Researcher: The surface in question is a patch of strands, loops and a short helical stretch on a DUF1971 domain-containing protein from an unclassified Novosphingobium. It mixes aromatic and aliphatic side chains with polar and positively charged ones.

The target sequence is: MAEPYKTTSVWTSDRLPAGIRSAHSTKAGTWGLLNVLEGEVLLVFEDGSGNVRVTPGNPGLIPPEVLHHVEPAAGAKMQVEFYHENPLA

The starting minibinder is: SNFFKLSDEEFIDVMELLEEEAKKRSNVKSKEELRKELYDYMEDALSKVVKKHDGKKLSEEEKKEGKREFMKKYGEDFEDLIDEEFEKLNN

Predicted complex (target, then binder):
């Protein structure tokens, strides 16, 4: 059973770090899991492969090294977990 | 080389260290003074994060380059931190 090795503070749509709002990625071997606690957040993969609408109970998976950014709807609250393995496998 | 690349987690760790250090420097007299002190501290923050995550000790030149590259990519976040922490001191 996978557990995260780091979990961020809760971010809101108006208090999201600029470095996270821009295209960014995780290290090789590091998986991110975007948890939306309230509202919804659009997870955008920069290679154009698709967008994922992330909502409470429907987390967004961020594979290692994939460039992405997030677009939160007004009032959204989110938190990211980091794993050394795919947490949804 | 592309030595200075911060992952999401590394960026978050650097910003957390800078925030913690800013709180320790509550006696600064101006925003410019806080900026200078945190900018000087940034070499330590980058070194700690890179050592923690990659096990690498940065040379003095790598520290200076890392600071420059950090400001190029994350300067907005740095300035936002300075503004927020200094405003707390004014009110």
């Amino acid at each position: 059973m996978a557990e995260p090795y780091k979990t961020t503070s809760v971010w809101t749509s108006d208090r999201l770090p600029a470095g996270i709002r821009s295209a960014h990625s995780t290290k090789a071997g590091t998986w991110g899991l975007l948890n939306v606690l309230e509202g919804e957040v659009l997870l955008v993969f920069e290679d154009g492969s698709g967008n994922v609408r992330v909502t409470p109970g429907n987390p967004g998976l961020i594979p290692p090294e994939v460039l992405h950014h997030v677009e939160p709807a007004a009032g959204a609250k989110m938190q990211v977990e980091f794993y050394h393995e795919n947490p949804l496998a | 080389s592309n030595f200075f690349k911060l992952s999401d987690e590394e960026f978050i760790d650097v910003m957390e260290l800078l925030e913690e250090e800013a709180k320790k420097r509550s006696n600064v007299k101006s925003k410019e003074e806080l900026r200078k002190e945190l900018y000087d501290y940034m070499e330590d923050a980058l070194s700690k994060v890179v050592k923690k995550h990659d096990g690498k000790k940065l040379s003095e030149e790598e520290k200076k380059e890392g600071k420059r590259e950090f400001m190029k990519k994350y300067g907005e976040d740095f300035e936002d931190l300075i503004d927020e922490e200094f405003e707390k001191l004014n009110n």

Modeller: Every structure and outcome here comes from computation, with no experimental test behind it. The starting binder has no reliable placement on the target.

Researcher: What happens with Asp8 to Tyr in the binder's first helix and Asp54 to Trp in its second?

Modeller: Predicted binding is about the same, so neither is kept. Tyr8 lies against target Trp11, Ile20, His24, Thr26, His68 and Phe82, with a backbone hydrogen bond to Ser25, while Trp54 finds no lasting partner. These contacts don't explain the lack of gain.

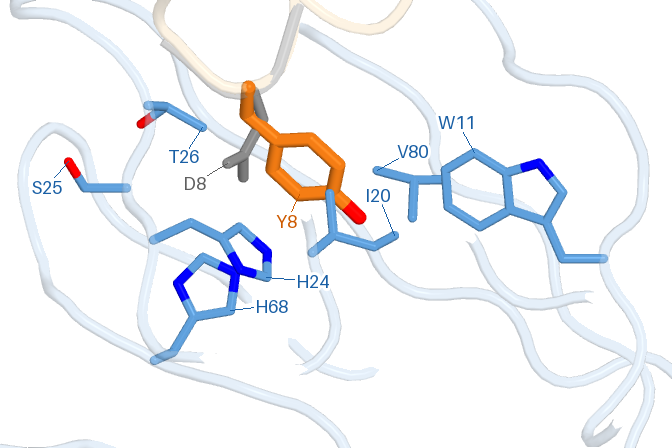
Asp8 to Tyr near target Trp11, Ile20 and His24, with the old side chain gray, the new one orange and target residues blue. These views use one predicted model apiece and draw its polar contacts as dashes; the text goes by what most predictions agree on, which may be fewer bonds.

Researcher: And Leu6 to Ile in a loop, with Glu9 to Asn and Ile12 to Met in the first helix?

Modeller: The predicted effect is negative. Like the start, this variant has no dependable pose, so contacts offer no explanation.

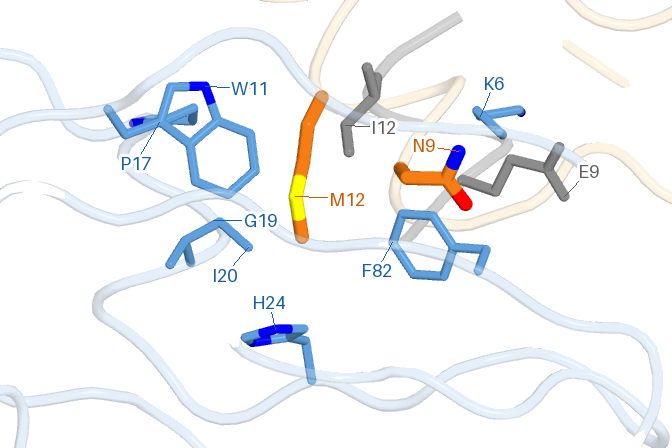
Ile12 to Met and Glu9 to Asn, with target Lys6, Trp11 and Phe82.

Researcher: What about Glu9 to Ala and Asp54 to Met, plus Glu76 to Leu and Asp77 to Gln in the third helix?

Modeller: This is expected to be a weaker binder than the start. Shedding these negative charges leaves its placement unresolved.

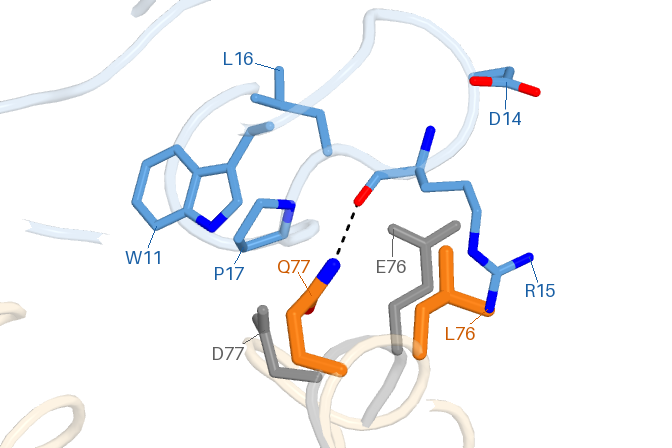
Asp77 to Gln and Glu76 to Leu near target Arg15 and Pro17, with the old binder overlaid on the new pose.

Researcher: Ser7 to Glu in the loop, with Asp8 to Gln, Phe11 to Val and Asp77 to Leu?

Modeller: Predicted binding is weaker than for the start, again without a trustworthy interface to interpret.

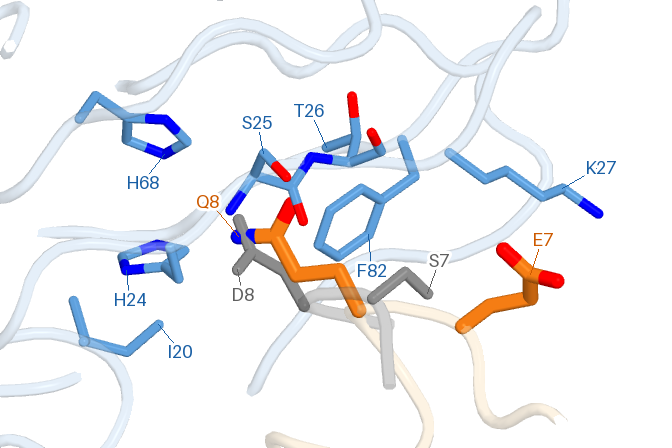
Asp8 to Gln and Ser7 to Glu, with target His24, Ser25 and Lys27.

Researcher: Suppose Phe11 to Val comes with just Asp77 to Asn?

Modeller: That pair is expected to reduce affinity. The first helix loses an aromatic ring and the third a charge, and no clear pose emerges.

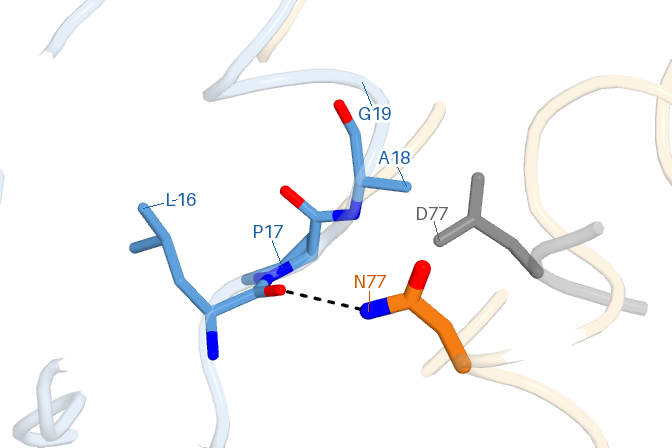
Asp77 to Asn, with target Pro17, Ala18 and Gly19.

Researcher: How about Asp8 to Met and Ile12 to Val, a turn apart on the first helix?

Modeller: Predicted binding is much stronger, and this becomes the best design so far. The binder now has a defined pose. Met8 nestles against target Ile20, His24, Thr26, Val80 and Phe82, and its backbone hydrogen-bonds to that of Ser25. Val12 meets target Lys6, Thr8, Trp11 and Phe82. Flexible, nonpolar methionine probably suits this largely hydrophobic patch better than aspartate, whose charge is costly to bury, and compact valine may fit well beside it. Neither substitution can take the credit alone.

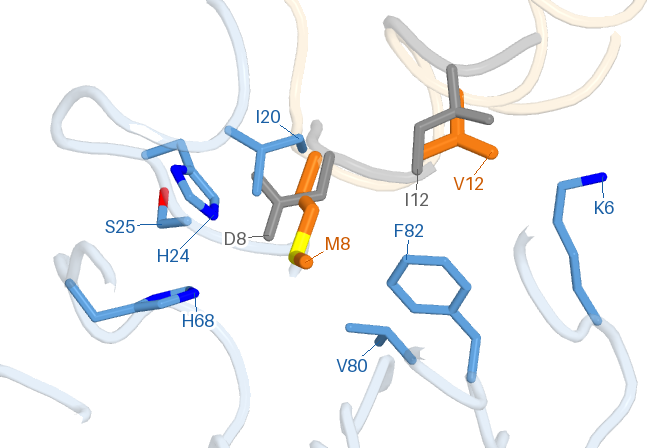
Asp8 to Met and Ile12 to Val, with target Lys6, Ile20, His24, Val80 and Phe82.

Researcher: From that design, what about Met8 to Tyr, Glu9 to Asp and Glu16 to Lys?

Modeller: The predicted effect is strongly negative, and the pose becomes uncertain. Binder Glu9 had hydrogen-bonded to target Thr30 and the backbone of Lys27, which shorter aspartate may not reach. Binder Glu16 had a salt bridge to target Lys6, which lysine could repel. The Met8 packing is given up too.

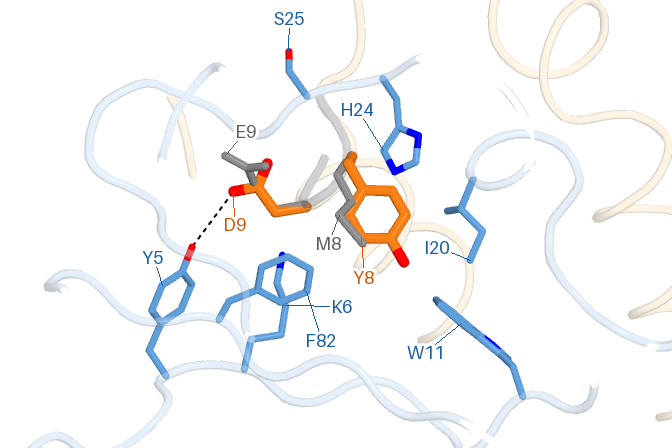
Met8 to Tyr and Glu9 to Asp, with target Tyr5, Ile20 and Phe82.

Researcher: Ser7 to Glu with Asp77 to Tyr?

Modeller: Together they are predicted to weaken binding greatly. Glu7 keeps serine's contacts with target Thr26 and Lys27 and adds a hydrogen bond to Ser25. Tyr77 still touches target Pro17 but loses aspartate's hydrogen bonds to the backbone of Ala18 and Gly19. That loss is a plausible cause, since a small carboxylate suits exposed backbone NH groups at the start of a helix.

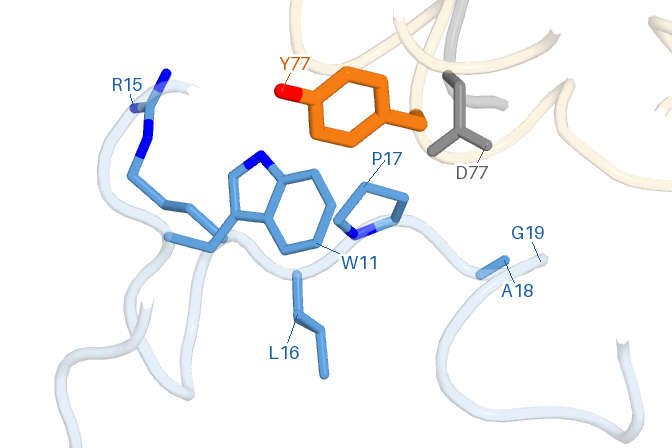
Asp77 to Tyr, with target Pro17, Ala18 and Gly19.

Researcher: What do Phe11 to Trp, Val12 to Leu and Asp54 to Ala do?

Modeller: This variant is expected to be a far weaker binder. Trp11 covers target Pro17, Gly19 and Ile20 as phenylalanine did, and Leu12 keeps valine's partners. But binder Met8 and Glu9 trade contact with target Thr26 for Trp11 and Tyr5 respectively, suggesting that the added bulk shifts the helix. Target Lys27 also loses its hydrogen bond with Glu9 and its salt bridge with Asp54.

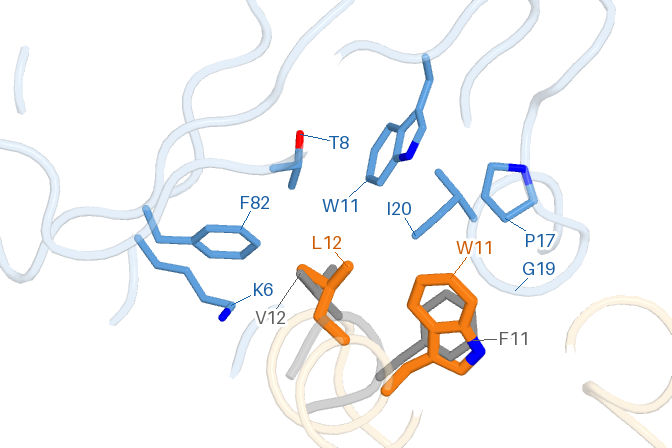
Val12 to Leu and Phe11 to Trp, with target Trp11, Pro17, Ile20 and Phe82.

Researcher: And Met8 to Phe with Glu9 to Lys?

Modeller: Predicted binding is much weaker, with no reliable placement left. A rigid ring may fit poorly where methionine lay, and lysine's side chain cannot accept hydrogen bonds as glutamate's does. Either could be responsible.

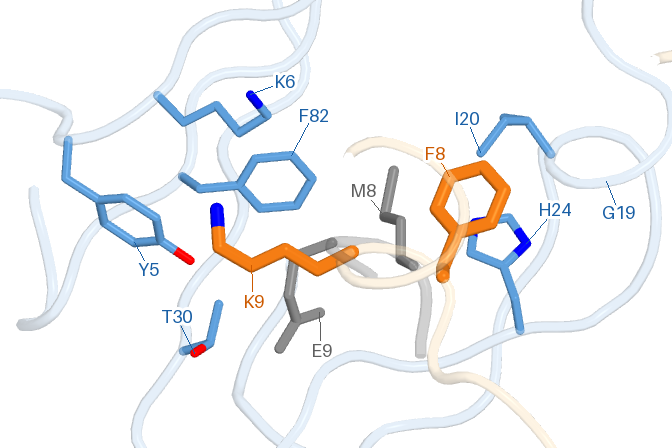
Met8 to Phe and Glu9 to Lys, overlaid on the earlier pose, with target Ile20, Thr30 and Phe82.

Researcher: What about Glu10 to Arg and Asp54 to Glu?

Modeller: They are expected to reduce affinity. Both original residues formed salt bridges with target Lys27, and neither replacement holds a steady contact. Arginine reverses one charge, while glutamate preserves the other, so charge alone apparently doesn't secure a bridge.

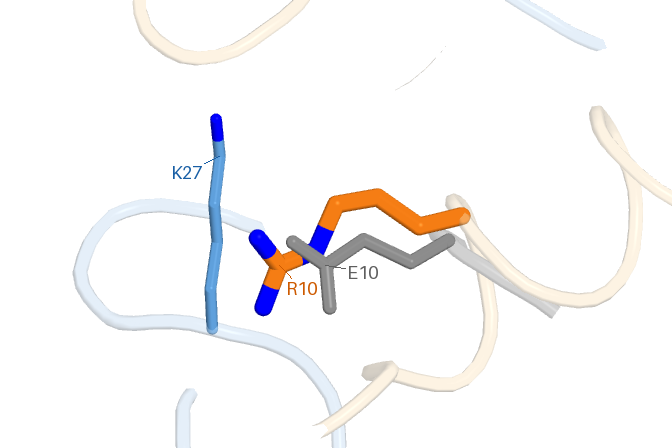
Glu10 to Arg, with target Lys27.

Researcher: Met8 to Gln, Glu10 to Tyr and Val12 to Ala, with Tyr74 to Arg in the third helix?

Modeller: The predicted effect is large and negative, and the binder has no settled position. Polar glutamine and small alanine probably offer the hydrophobic patch less. Also gone are Glu10's bridge to target Lys27 and Tyr74's contact with target Gly19, so the causes can't be separated.

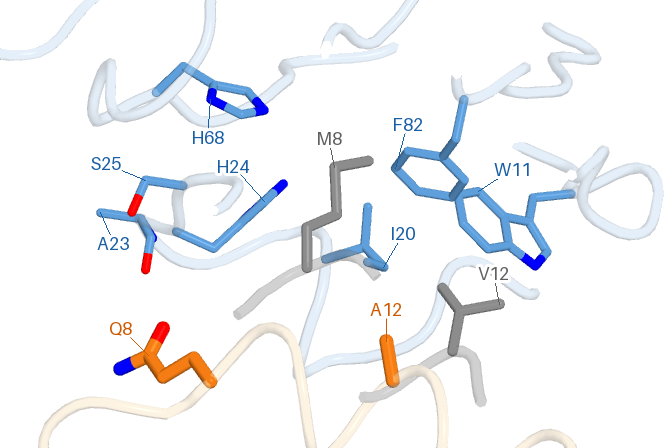
Met8 to Gln and Val12 to Ala, overlaid on the earlier pose, with target Trp11, Ile20 and Phe82.

Researcher: How do Glu9 to Val, Val12 to Tyr and Asp54 to Gly fare?

Modeller: They are predicted to weaken binding sharply, leaving the pose undetermined. Tyrosine may be too large for valine's place by target Trp11 and Phe82, and the other substitutions remove acidic partners of target Lys27.

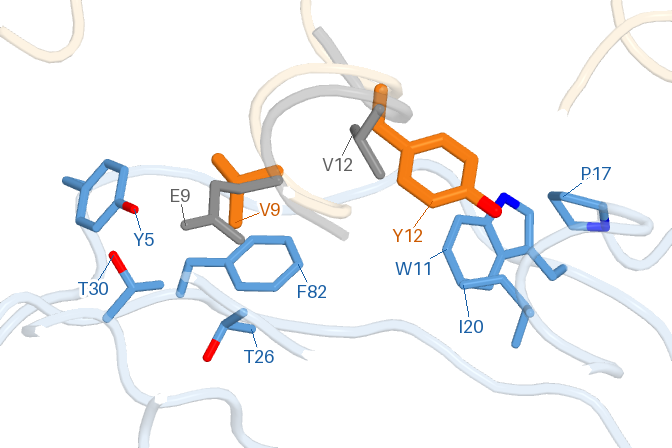
Val12 to Tyr and Glu9 to Val, with target Trp11, Thr30 and Phe82.

Researcher: What about Glu9 to Ala and Glu10 to Ala?

Modeller: Predicted binding is far weaker, although the binder still docks. Ala9 keeps only the contact with target Phe82, losing Thr26 and the hydrogen bonds to Lys27 and Thr30. Ala10 cannot form the salt bridge to target Lys27. New contacts elsewhere don't compensate, which suggests that one or both glutamates matter considerably.

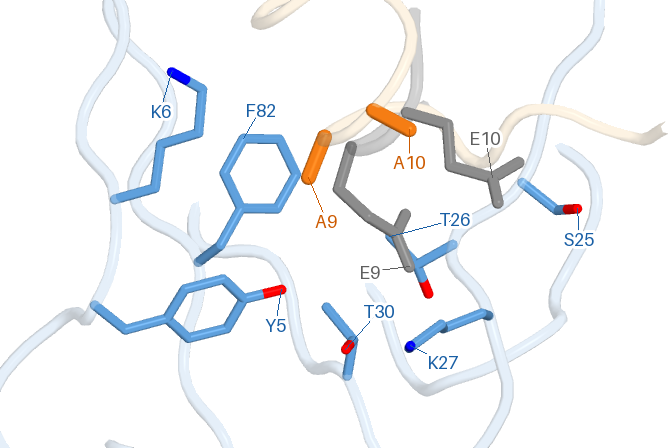
Glu9 to Ala and Glu10 to Ala, with target Thr26, Lys27, Thr30 and Phe82.

Researcher: Glu9 to Arg, Glu76 to Asn and Asp77 to Pro?

Modeller: These are expected to reduce affinity greatly, and no dependable pose remains. Glu76 only grazed target Ala18, so losing the hydrogen bonds of Glu9 and Asp77 seems the likelier cause. Proline may also distort the third helix.

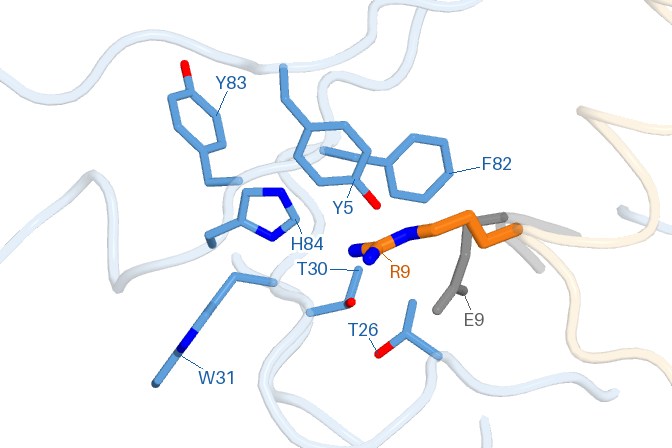
Glu9 to Arg, overlaid on the earlier pose, with target Thr26, Thr30 and Phe82.

Researcher: And Lys5 to Asn in a loop, with Asp80 to Ser and Glu84 to Tyr in the third helix?

Modeller: The predicted effect is positive, making this the best design so far. None of the old residues engaged the target consistently, and neither Asn5 nor Ser80 does here. Tyr84 rests against target Arg15. An aromatic ring can pair favorably with arginine, which may explain the gain, though that substitution isn't isolated.

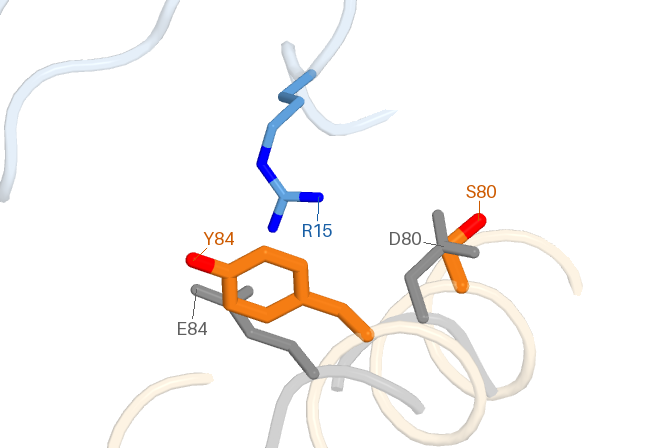
Glu84 to Tyr and Asp80 to Ser, with target Arg15.

Researcher: With those carried forward, what about Met8 to Phe, Glu9 to Gly, Val12 to Ala and Glu76 to Asp?

Modeller: That is expected to be a much weaker binder, with no clear placement. Glu76 was peripheral, but Met8, Glu9 and Val12 all leaned on target Phe82. Replacing them probably disrupts that cluster, and glycine may loosen the helix.

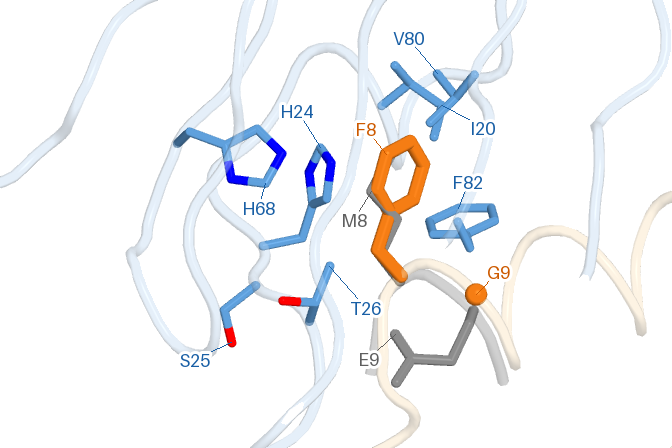
Met8 to Phe and Glu9 to Gly, with target Ile20, His24, Thr26 and Phe82.

Researcher: Asn27 to Gly in a loop, with Leu89 to Met in the third helix?

Modeller: Predicted binding is essentially unchanged, and the pair is not kept. Neither position has a persistent target contact before or after.

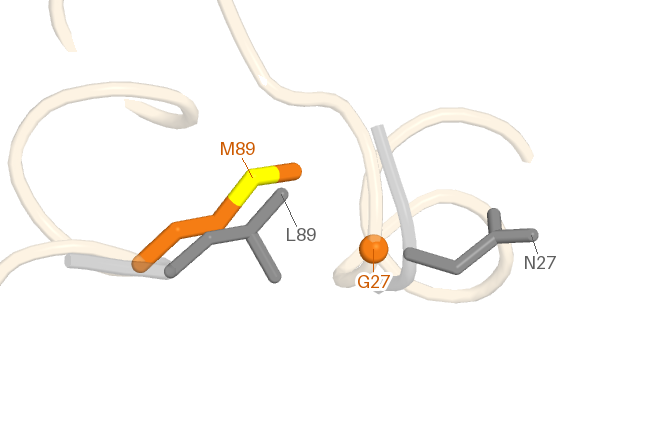
Asn27 to Gly and Leu89 to Met, with no target residue near enough to draw.

Researcher: What about Met42 to Leu and Asp54 to Tyr in the second helix, with Leu81 to Ile and Leu89 to Met in the third?

Modeller: They are predicted to strengthen binding, and all are kept. Tyr54 gives up aspartate's salt bridge and only brushes target Lys27, while the other substituted positions make no regular target contact. Elsewhere, binder His53 gains a hydrogen bond to target Lys27, Glu9 replaces Glu10 in packing against that lysine, and binder Met15 reaches target Pro17. A subtle resettling may help, but the contacts single out no substitution.

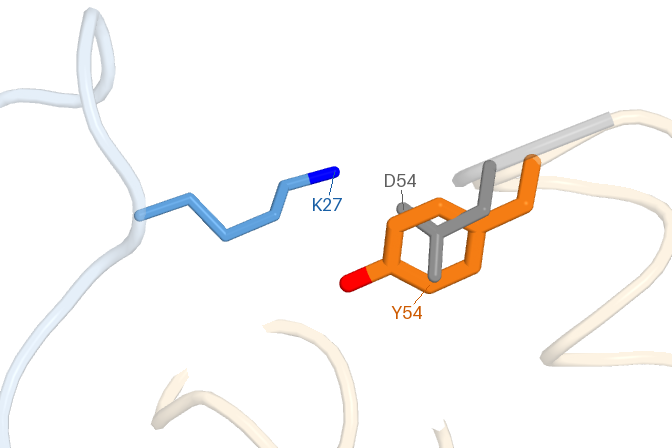
Asp54 to Tyr, with target Lys27.

Researcher: Which design is best overall?

Modeller: That variant, which is expected to be a far stronger binder than the start. Its sequence is: SNFFNLSMEEFVDVMELLEEEAKKRSNVKSKEELRKELYDYLEDALSKVVKKHYGKKLSEEEKKEGKREFMKKYGEDFESIIDYEFEKMNN

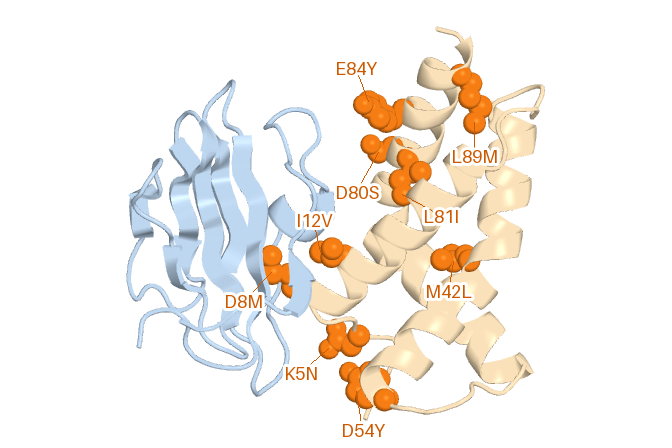
The whole final complex, with the target pale blue, the binder pale orange and side chains that differ from the start as orange spheres.

Researcher: So what does this target want from a binder?

Modeller: The predictions favor a first helix that sets flexible, nonpolar Met8 and compact Val12 against the patch around target Trp11, Ile20 and Phe82, with binder Phe11 over target Pro17 and Gly19. Around that core they favor acidic side chains: Glu9 for hydrogen bonds to target Thr30 and the Lys27 backbone, Glu10 for the charge of target Lys27, and Asp13 and Glu16 for target Lys6. On the third helix, they favor Asp77 against the backbone of target Ala18 and Gly19. Target Arg15 takes aromatic Tyr84 and, in the final design, a hydrogen bond with Ser80. The salt bridge from binder position 54 appears dispensable.

They argue against replacing Met8 with a ring or a polar group, adding bulk at binder positions 11 and 12, shrinking Val12, or removing the acids at 9, 10 and 77. Because the substitutions come in groups, each of these preferences remains an inference.